# Substitutions at a nanobody's interface with DNA polymerase subunit beta

The target is DNA polymerase subunit beta from Verrucomicrobiota, and the sequence may be one domain of it. The binder is a nanobody, numbered sequentially along the chain shown.

Target sequence: MLIDDRFKANAHDLCKQFGISRLYVFGSIARGEETHRSDIDFLAEFDTPSPATMPERYLGFIEEAQKRFDRPVQLMTPRMIRNPHLKRSIERDLTVIHE

Starting binder sequence: QVQLQESGGGSVQAGGSLKLSCAASGRTFLIYLMGWFRQAPGQDREFVATILFQGRTFYADSVKGRFTISRDNAKNTGYLQMNSLKPEDTAVYYCAANVVDYDDDDDGYAYWGQGTQVTVSS

The two are predicted to dock like this:
Amino acid sequence: MLIDDRFKANAHDLCKQFGISRLYVFGSIARGEETHRSDIDFLAEFDTPSPATMPERYLGFIEEAQKRFDRPVQLMTPRMIRNPHLKRSIERDLTVIHE
Amino acid sequence: QVQLQESGGGSVQAGGSLKLSCAASGRTFLIYLMGWFRQAPGQDREFVATILFQGRTFYADSVKGRFTISRDNAKNTGYLQMNSLKPEDTAVYYCAANVVDYDDDDDGYAYWGQGTQVTVSS
């Protein structure tokens, strides 16, 4: 199972680096259905989001998470999942990684 | 702030193909999602497909297997390849997008194009 103590420790470091108060995984990784090439799907609640900071924090998290986990990474925020066409896929499988 | 312009619409016979483009311009921070909706006369606007910044895709059941959404992040352009077109695909197709910013009032898609007509004859 990919989600082990080392995974969580890396996730905690990324949350500190980018100012994330709560981080979830979802999708195939959360369901234990991943292949070795599966994307890691994250949902992140950013501290003090603003238009001035969010593009760099969003991209920076993706880049650093891809390096740490050696996998493609998808990143969502709570605002993004208010979209009903995305929400249905996400809500089934949320697993808290950091809080 | 963000302006969306669709292109590639037109008329085609059933079974044919069309490729729509959506070019985003203006002042943007990061377009995290682009999508397509369609509206036939007398009907509500219907979700077709969306694609996230990193390439994750979502499709309406009515178009799965026939339509493919893609994007070129360097060009801020999205695409919808429509194959095996049916008369029921006839509609005005709208590009939609949202950006990475802070705005609690948005519900998925903040920016919309003017629409492009797709007509599929039997």

Every structure and every outcome here is computed; nothing has been measured at the bench.

The site on the target is largely oily. One helix offers M54, P55, Y58, L59 and I62, and the loop before it holds P49, S50, P51 and A52. Beside them lie a strand, V73 to M76, and a second helical stretch with R79, M80 and L86. Charge is sparse: D41 is negative, R79 and R82 positive.

In the starting design, the binder's CDR1 places F29 against P51 and P55, L30 against Y58 and L59, and Y32 against M80. In CDR2, F53 meets L59, Q54 hydrogen-bonds around the strand, and R56 forms a salt bridge with D41. CDR3 covers the proline loop and M54.

Each variant below is compared with the running best. A variant with a predicted gain becomes the new running best; any other is set aside.

## V100I, D101G

Q: In CDR3, V100 sits against the target's M54 and Y58, and its neighbor D101 lies on P51. What happens when V100 becomes the slightly larger isoleucine and D101 becomes glycine?

A: The pair brings a predicted gain, so I100 and G101 carry forward. I100 keeps both contacts and adds P55, while G101 makes only light contact around the proline loop. Q54 also gains a hydrogen bond to the backbone of L75. A likely reason is that this oily patch favors more hydrophobic surface and no buried charge, though the two substitutions are not separated.

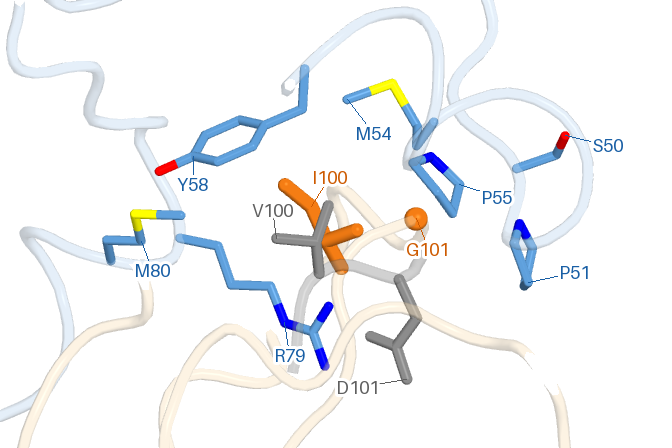
Close-up of V100I and D101G near the target's P51, M54, P55 and Y58, with the old side chains gray, the new ones orange and the target's residues blue. These views use one predicted model apiece and draw its polar contacts as dashes; the text counts only contacts that most of the models share.

## Y109H

Q: Y109, late in CDR3, lightly touches the target's N83 and H85. Can histidine, a smaller and more polar ring, take its place?

A: The model predicts a large loss, and Y109 stays. H109 has no reliably modelled placement, so its contacts cannot be read. The slight contacts of Y109 do not explain a loss of this size.

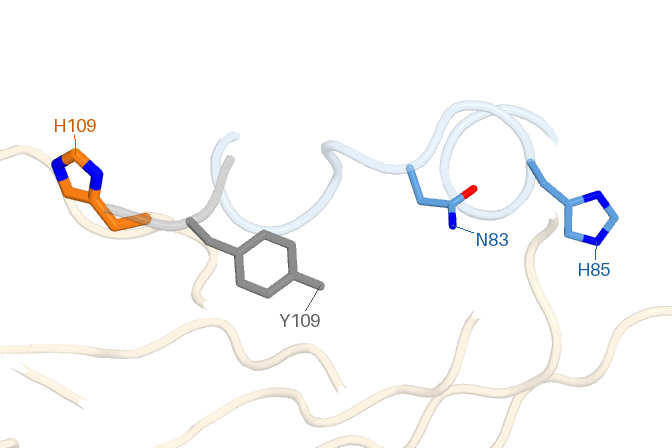
Close-up of Y109H with the target's N83 and H85.

## F29V, G101W

Q: F29 in CDR1 rests on P51, and G101 in CDR3 only grazes the proline loop, M54 and R79. What if F29 shrinks to valine while G101 grows into tryptophan?

A: This variant shows a predicted loss, and the running best is unchanged. V29 now meets P55 instead of P51, while W101 covers both prolines. Added contact at 101 is evidently not enough; the smaller, non-aromatic side chain at 29 may contribute, but the pair leaves that open.

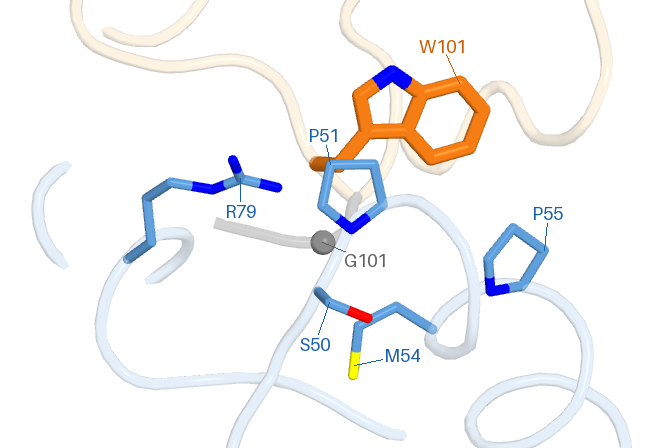
Close-up of G101W beside the target's P51, M54, P55 and R79.

## Y102L, D103E

Q: Y102 lies on P51, and its backbone hydrogen-bonds to R79. D103 is lightly placed near P49, P78, R79 and R82. How does the design respond to leucine at 102 and the longer acid, glutamate, at 103?

A: A predicted gain follows, and L102 and E103 join the running best. L102 still covers P51, without the backbone hydrogen bond in this model, and E103 settles against P49. Elsewhere, F29 reaches A52, L52 reaches L86 and V99 reaches P51. Leucine's purely hydrophobic side chain probably suits the proline, but credit cannot be divided between the two substitutions.

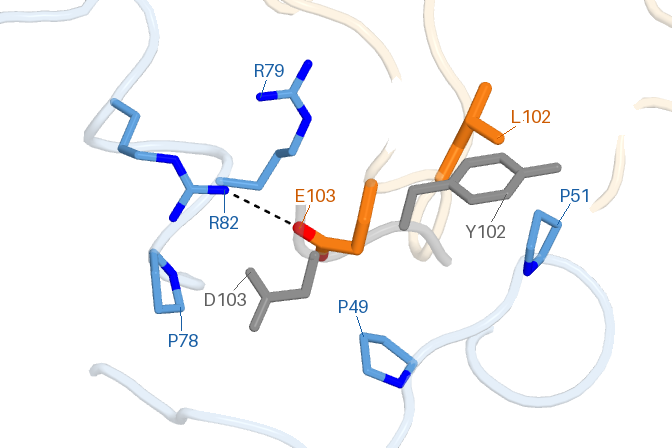
Close-up of Y102L and D103E with the target's P49, P51, R79 and R82.

## F53M

Q: F53 in CDR2 presses on the target's L59. Would methionine, flexible and also hydrophobic, serve as well?

A: No: it gives a predicted loss, and F53 remains. M53 touches both Y58 and L59, and R56 gains a salt bridge with D41, yet F29 leaves A52, V99 leaves P51, and Q54 drops its hydrogen bond to the backbone of L75. The missing aromatic ring is a plausible cause, since this is the only substitution.

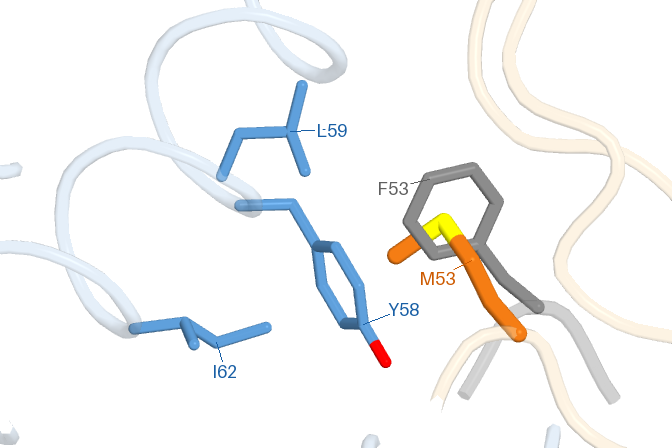
Close-up of F53M with the target's Y58, L59 and I62.

## L33M, Y109P

Q: L33 in CDR1 makes slight contact with N83, and Y109 is lightly placed by N83 and H85. What follows from methionine at 33 and proline at 109?

A: Together they produce a large predicted loss, and neither is kept. The binder shifts on the target. M33 makes faint contact with M80 and L86, and P109 holds no lasting contact. Q54 and R56 pick up polar contacts, including a salt bridge from R56 to D41, but L30 loses P55 and F29 loses A52. Proline's small, ringless side chain may be a poor stand-in for tyrosine, though L33M could share the blame.

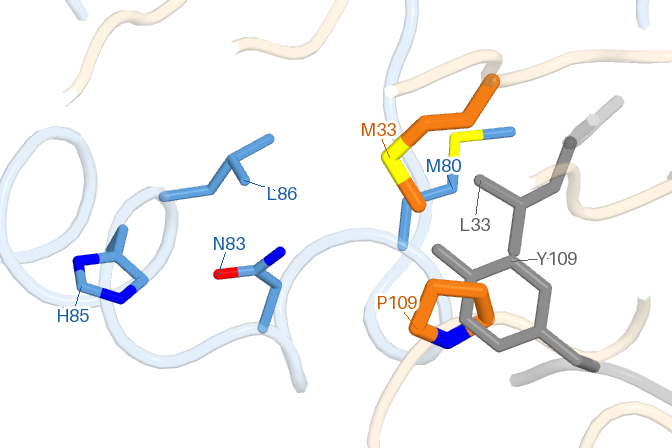
Close-up of L33M and Y109P with the target's M80, N83, H85 and L86.

## I100R, G101E

Q: I100 nestles among M54, P55 and Y58, with G101 only brushing the loop beside it. What do two opposite charges, arginine at 100 and glutamate at 101, do here?

A: A large predicted loss results, and I100 and G101 stay. R100 moves to P51, while E101 lies on M54 and T77 and hydrogen-bonds to T77. F29 gives up P51 and A52. The new polar contact apparently does not repay putting charge where an oily side chain had been.

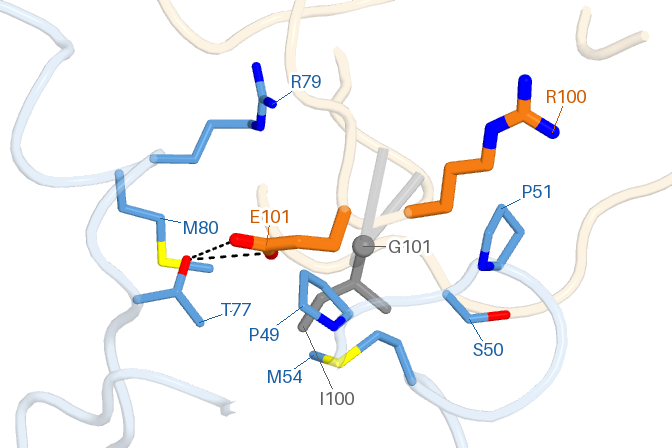
Close-up of I100R and G101E with the target's P51, M54, Y58 and T77.

## V99W, G101S

Q: V99 covers P51, and G101 lightly touches the same loop. Can the site take a much larger tryptophan at 99 along with a small polar serine at 101?

A: Not according to the model, which gives a large predicted loss; the running best stands. The whole pose moves, W99 finds no stable contact, and S101 only skims P51 and P55. F29 again leaves P51 and A52. Tryptophan's bulk may be hard to fit at 99, but the serine is not ruled out as a cause.

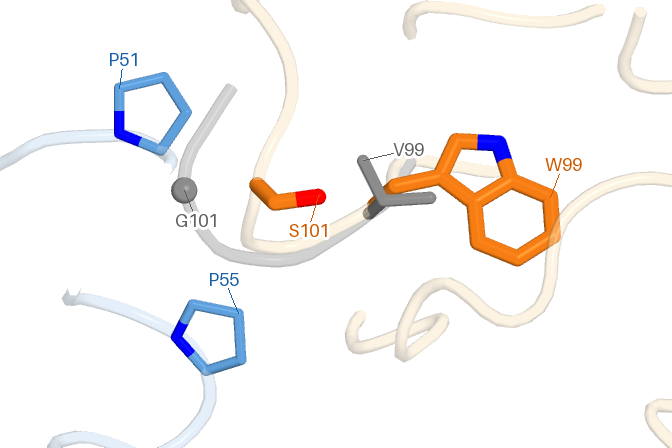
Close-up of V99W and G101S near the target's P51 and P55, with the old binder laid onto the new pose.

## L30S, I100V

Q: L30 in CDR1 spans P55 and L59, while I100 sits on M54, P55 and Y58. What if L30 becomes serine and I100 goes back to valine?

A: The predicted loss is large, and both substitutions are dropped. S30 keeps P55 but not L59; V100 keeps every contact I100 had. Serine is small and polar, so it likely covers the oily surface less well, although the effect of valine is not isolated.

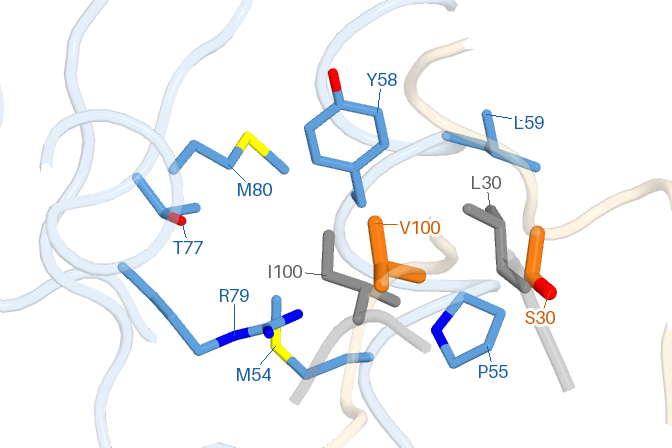
Close-up of L30S and I100V with the target's M54, P55, Y58 and L59.

## L33W, G108A

Q: L33 lies lightly near N83, and G108 in CDR3 near R79 and N83. How do a bulky tryptophan at 33 and a small added methyl at 108 fare?

A: They fare badly, with a large predicted loss, and L33 and G108 remain. The model cannot place this variant dependably, so no new contacts can be described. Tryptophan's size may be the difficulty, but the contacts do not settle it.

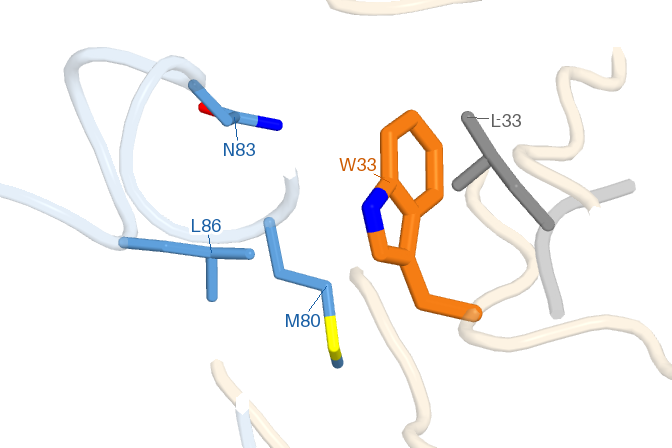
Close-up of L33W with the target's M80, N83 and L86.

## T50D

Q: T50 in CDR2 has only faint contact with L86, and the positively charged R82 is nearby. What does aspartate do at this position?

A: It yields a predicted gain, and D50 enters the running best. D50 forms a salt bridge with R82. L52 moves from L86 to M80, and the backbone of D104 hydrogen-bonds to R79. The pairing of opposite charges is the likely reason, and here the substitution stands alone.

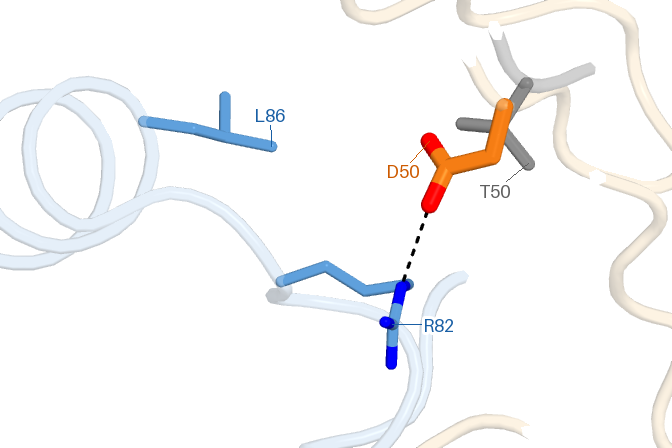
Close-up of T50D with the target's R82 and L86.

## I100V, Y109M

Q: In the running best, I100 touches M54, Y58 and M80, and Y109 now lies against R82. What happens with valine at 100 and methionine at 109?

A: This variant suffers a large predicted loss and is set aside. V100 preserves its predecessor's contacts, but M109 has no lasting one. D104 gains a salt bridge with R82, while F29 leaves P51 and A52 and L52 leaves M80. Losing the aromatic ring at 109 may matter most, though the pair does not prove it.

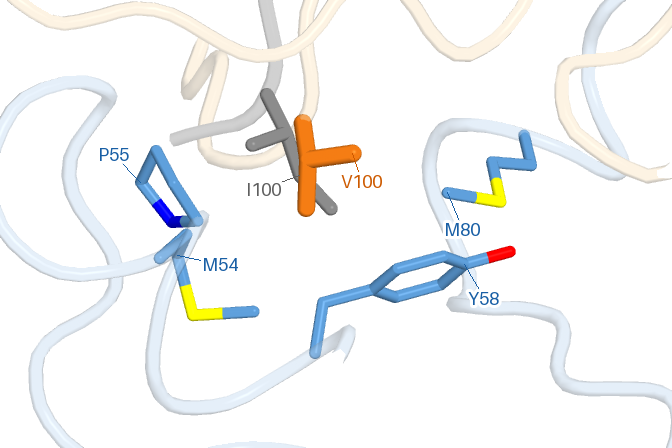
Close-up of I100V with the target's M54, P55, Y58 and M80.

## L30A, V99R

Q: L30 covers P55 and L59, and V99 covers P51. Does the interface tolerate a shorter alanine at 30 and a charged arginine at 99?

A: The prediction is a large loss, so L30 and V99 stay. The new placement is too uncertain to read. Both substitutions take hydrophobic surface away from an oily area, which may be why, but their shares are unknown.

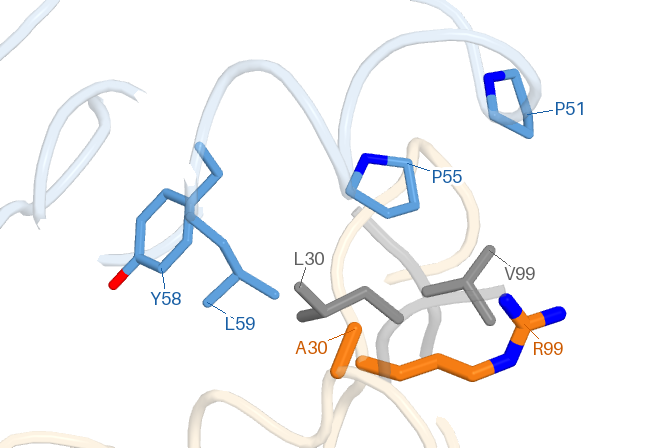
Close-up of L30A and V99R with the target's P51, P55, Y58 and L59.

## Y32R, D50N

Q: Y32 in CDR1 rests on M80, and D50 holds its salt bridge with R82. What if Y32 becomes arginine and D50 its neutral relative, asparagine?

A: A large predicted loss follows, and neither is adopted. No trustworthy placement emerges. Asparagine has no charge with which to keep the salt bridge, a probable part of the loss, but Y32R changes at the same time.

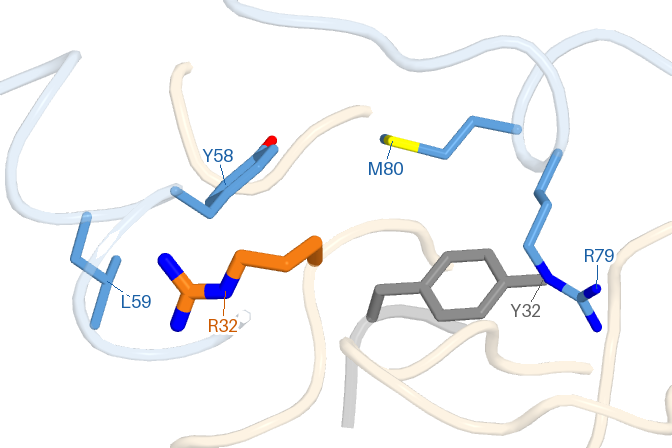
Close-up of Y32R with the target's Y58, L59, R79 and M80.

## L30Y, I100E

Q: L30 lies on P55 and L59, and I100 on M54, Y58 and M80. What do a larger aromatic at 30 and an acid at 100 bring?

A: They bring a large predicted loss, leaving the running best as it was. Again the variant's position is unreliable. A negative charge at 100, amid oily residues, is the likelier problem, but tyrosine at 30 cannot be cleared.

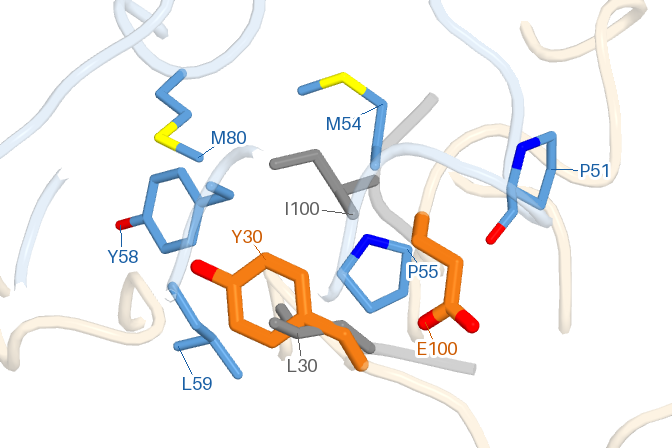
Close-up of L30Y and I100E with the target's P55, L59, M54 and M80, the variant laid onto the earlier design's pose.

## L52G, Y109F

Q: L52 in CDR2 covers M80, and Y109 lies against R82. What remains if L52 is cut back to glycine and Y109 loses only its hydroxyl, becoming phenylalanine?

A: There is a predicted loss, and both original residues stay. F109 keeps R82, but G52 touches nothing stably, and the D104 backbone loses its hydrogen bond to R79. Glycine has no side chain to cover M80, a likely cause, though F109 may also play a part.

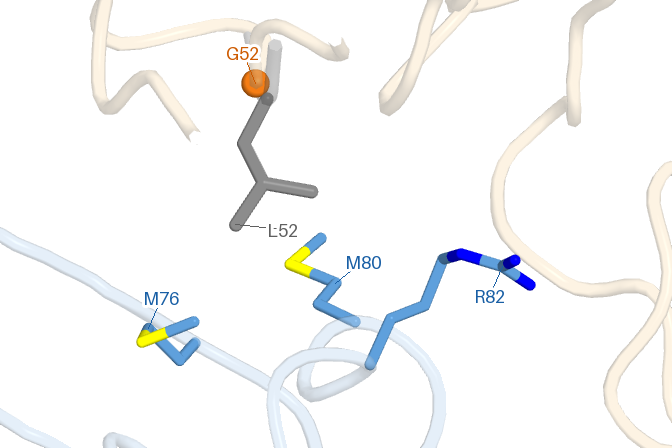
Close-up of L52G with the target's M76, M80 and R82.

## The final design

The best design overall is the running best that includes T50D. It differs from the start by T50D, V100I, D101G, Y102L and D103E, and shows a large predicted gain over it.

Final binder sequence: QVQLQESGGGSVQAGGSLKLSCAASGRTFLIYLMGWFRQAPGQDREFVADILFQGRTFYADSVKGRFTISRDNAKNTGYLQMNSLKPEDTAVYYCAANVIGLEDDDDGYAYWGQGTQVTVSS

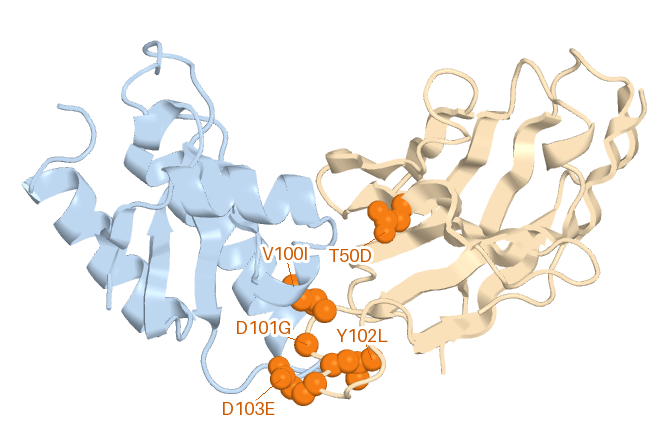
The whole final complex, with the target pale blue, the binder pale orange and the side chains that differ from the start shown as orange spheres.

## What this target wants from a binder

The predictions favor a hydrophobic binder surface with a few well-placed charges. At 100, which faces M54, Y58 and M80, isoleucine serves best so far; both variants with a charge there show large losses, and valine keeps the contacts but appears only in losing pairs. Leucine at 30 covers P55 and L59, and serine, alanine and tyrosine all appear in losing pairs. Around P51, the predictions favor F29, a modest V99 and L102, with glycine at 101.

Aromatic rings matter at 53, where methionine alone costs the design, and apparently at 109, where histidine alone brings a large loss. L52 and Y32 both cover M80 and are best left hydrophobic and aromatic, respectively, though each was tested only within a pair.

For charge, the clearest lesson is an acid at 50 to meet R82. Q54, reaching Y58 and the strand, and R56, paired with D41, are never varied, so keeping them is prudent rather than proven. What to avoid is charge in the oily center, bulk at 99 or 33, and trimming the side chains that cover the helix. Where substitutions came in pairs, these remain leads to test one at a time.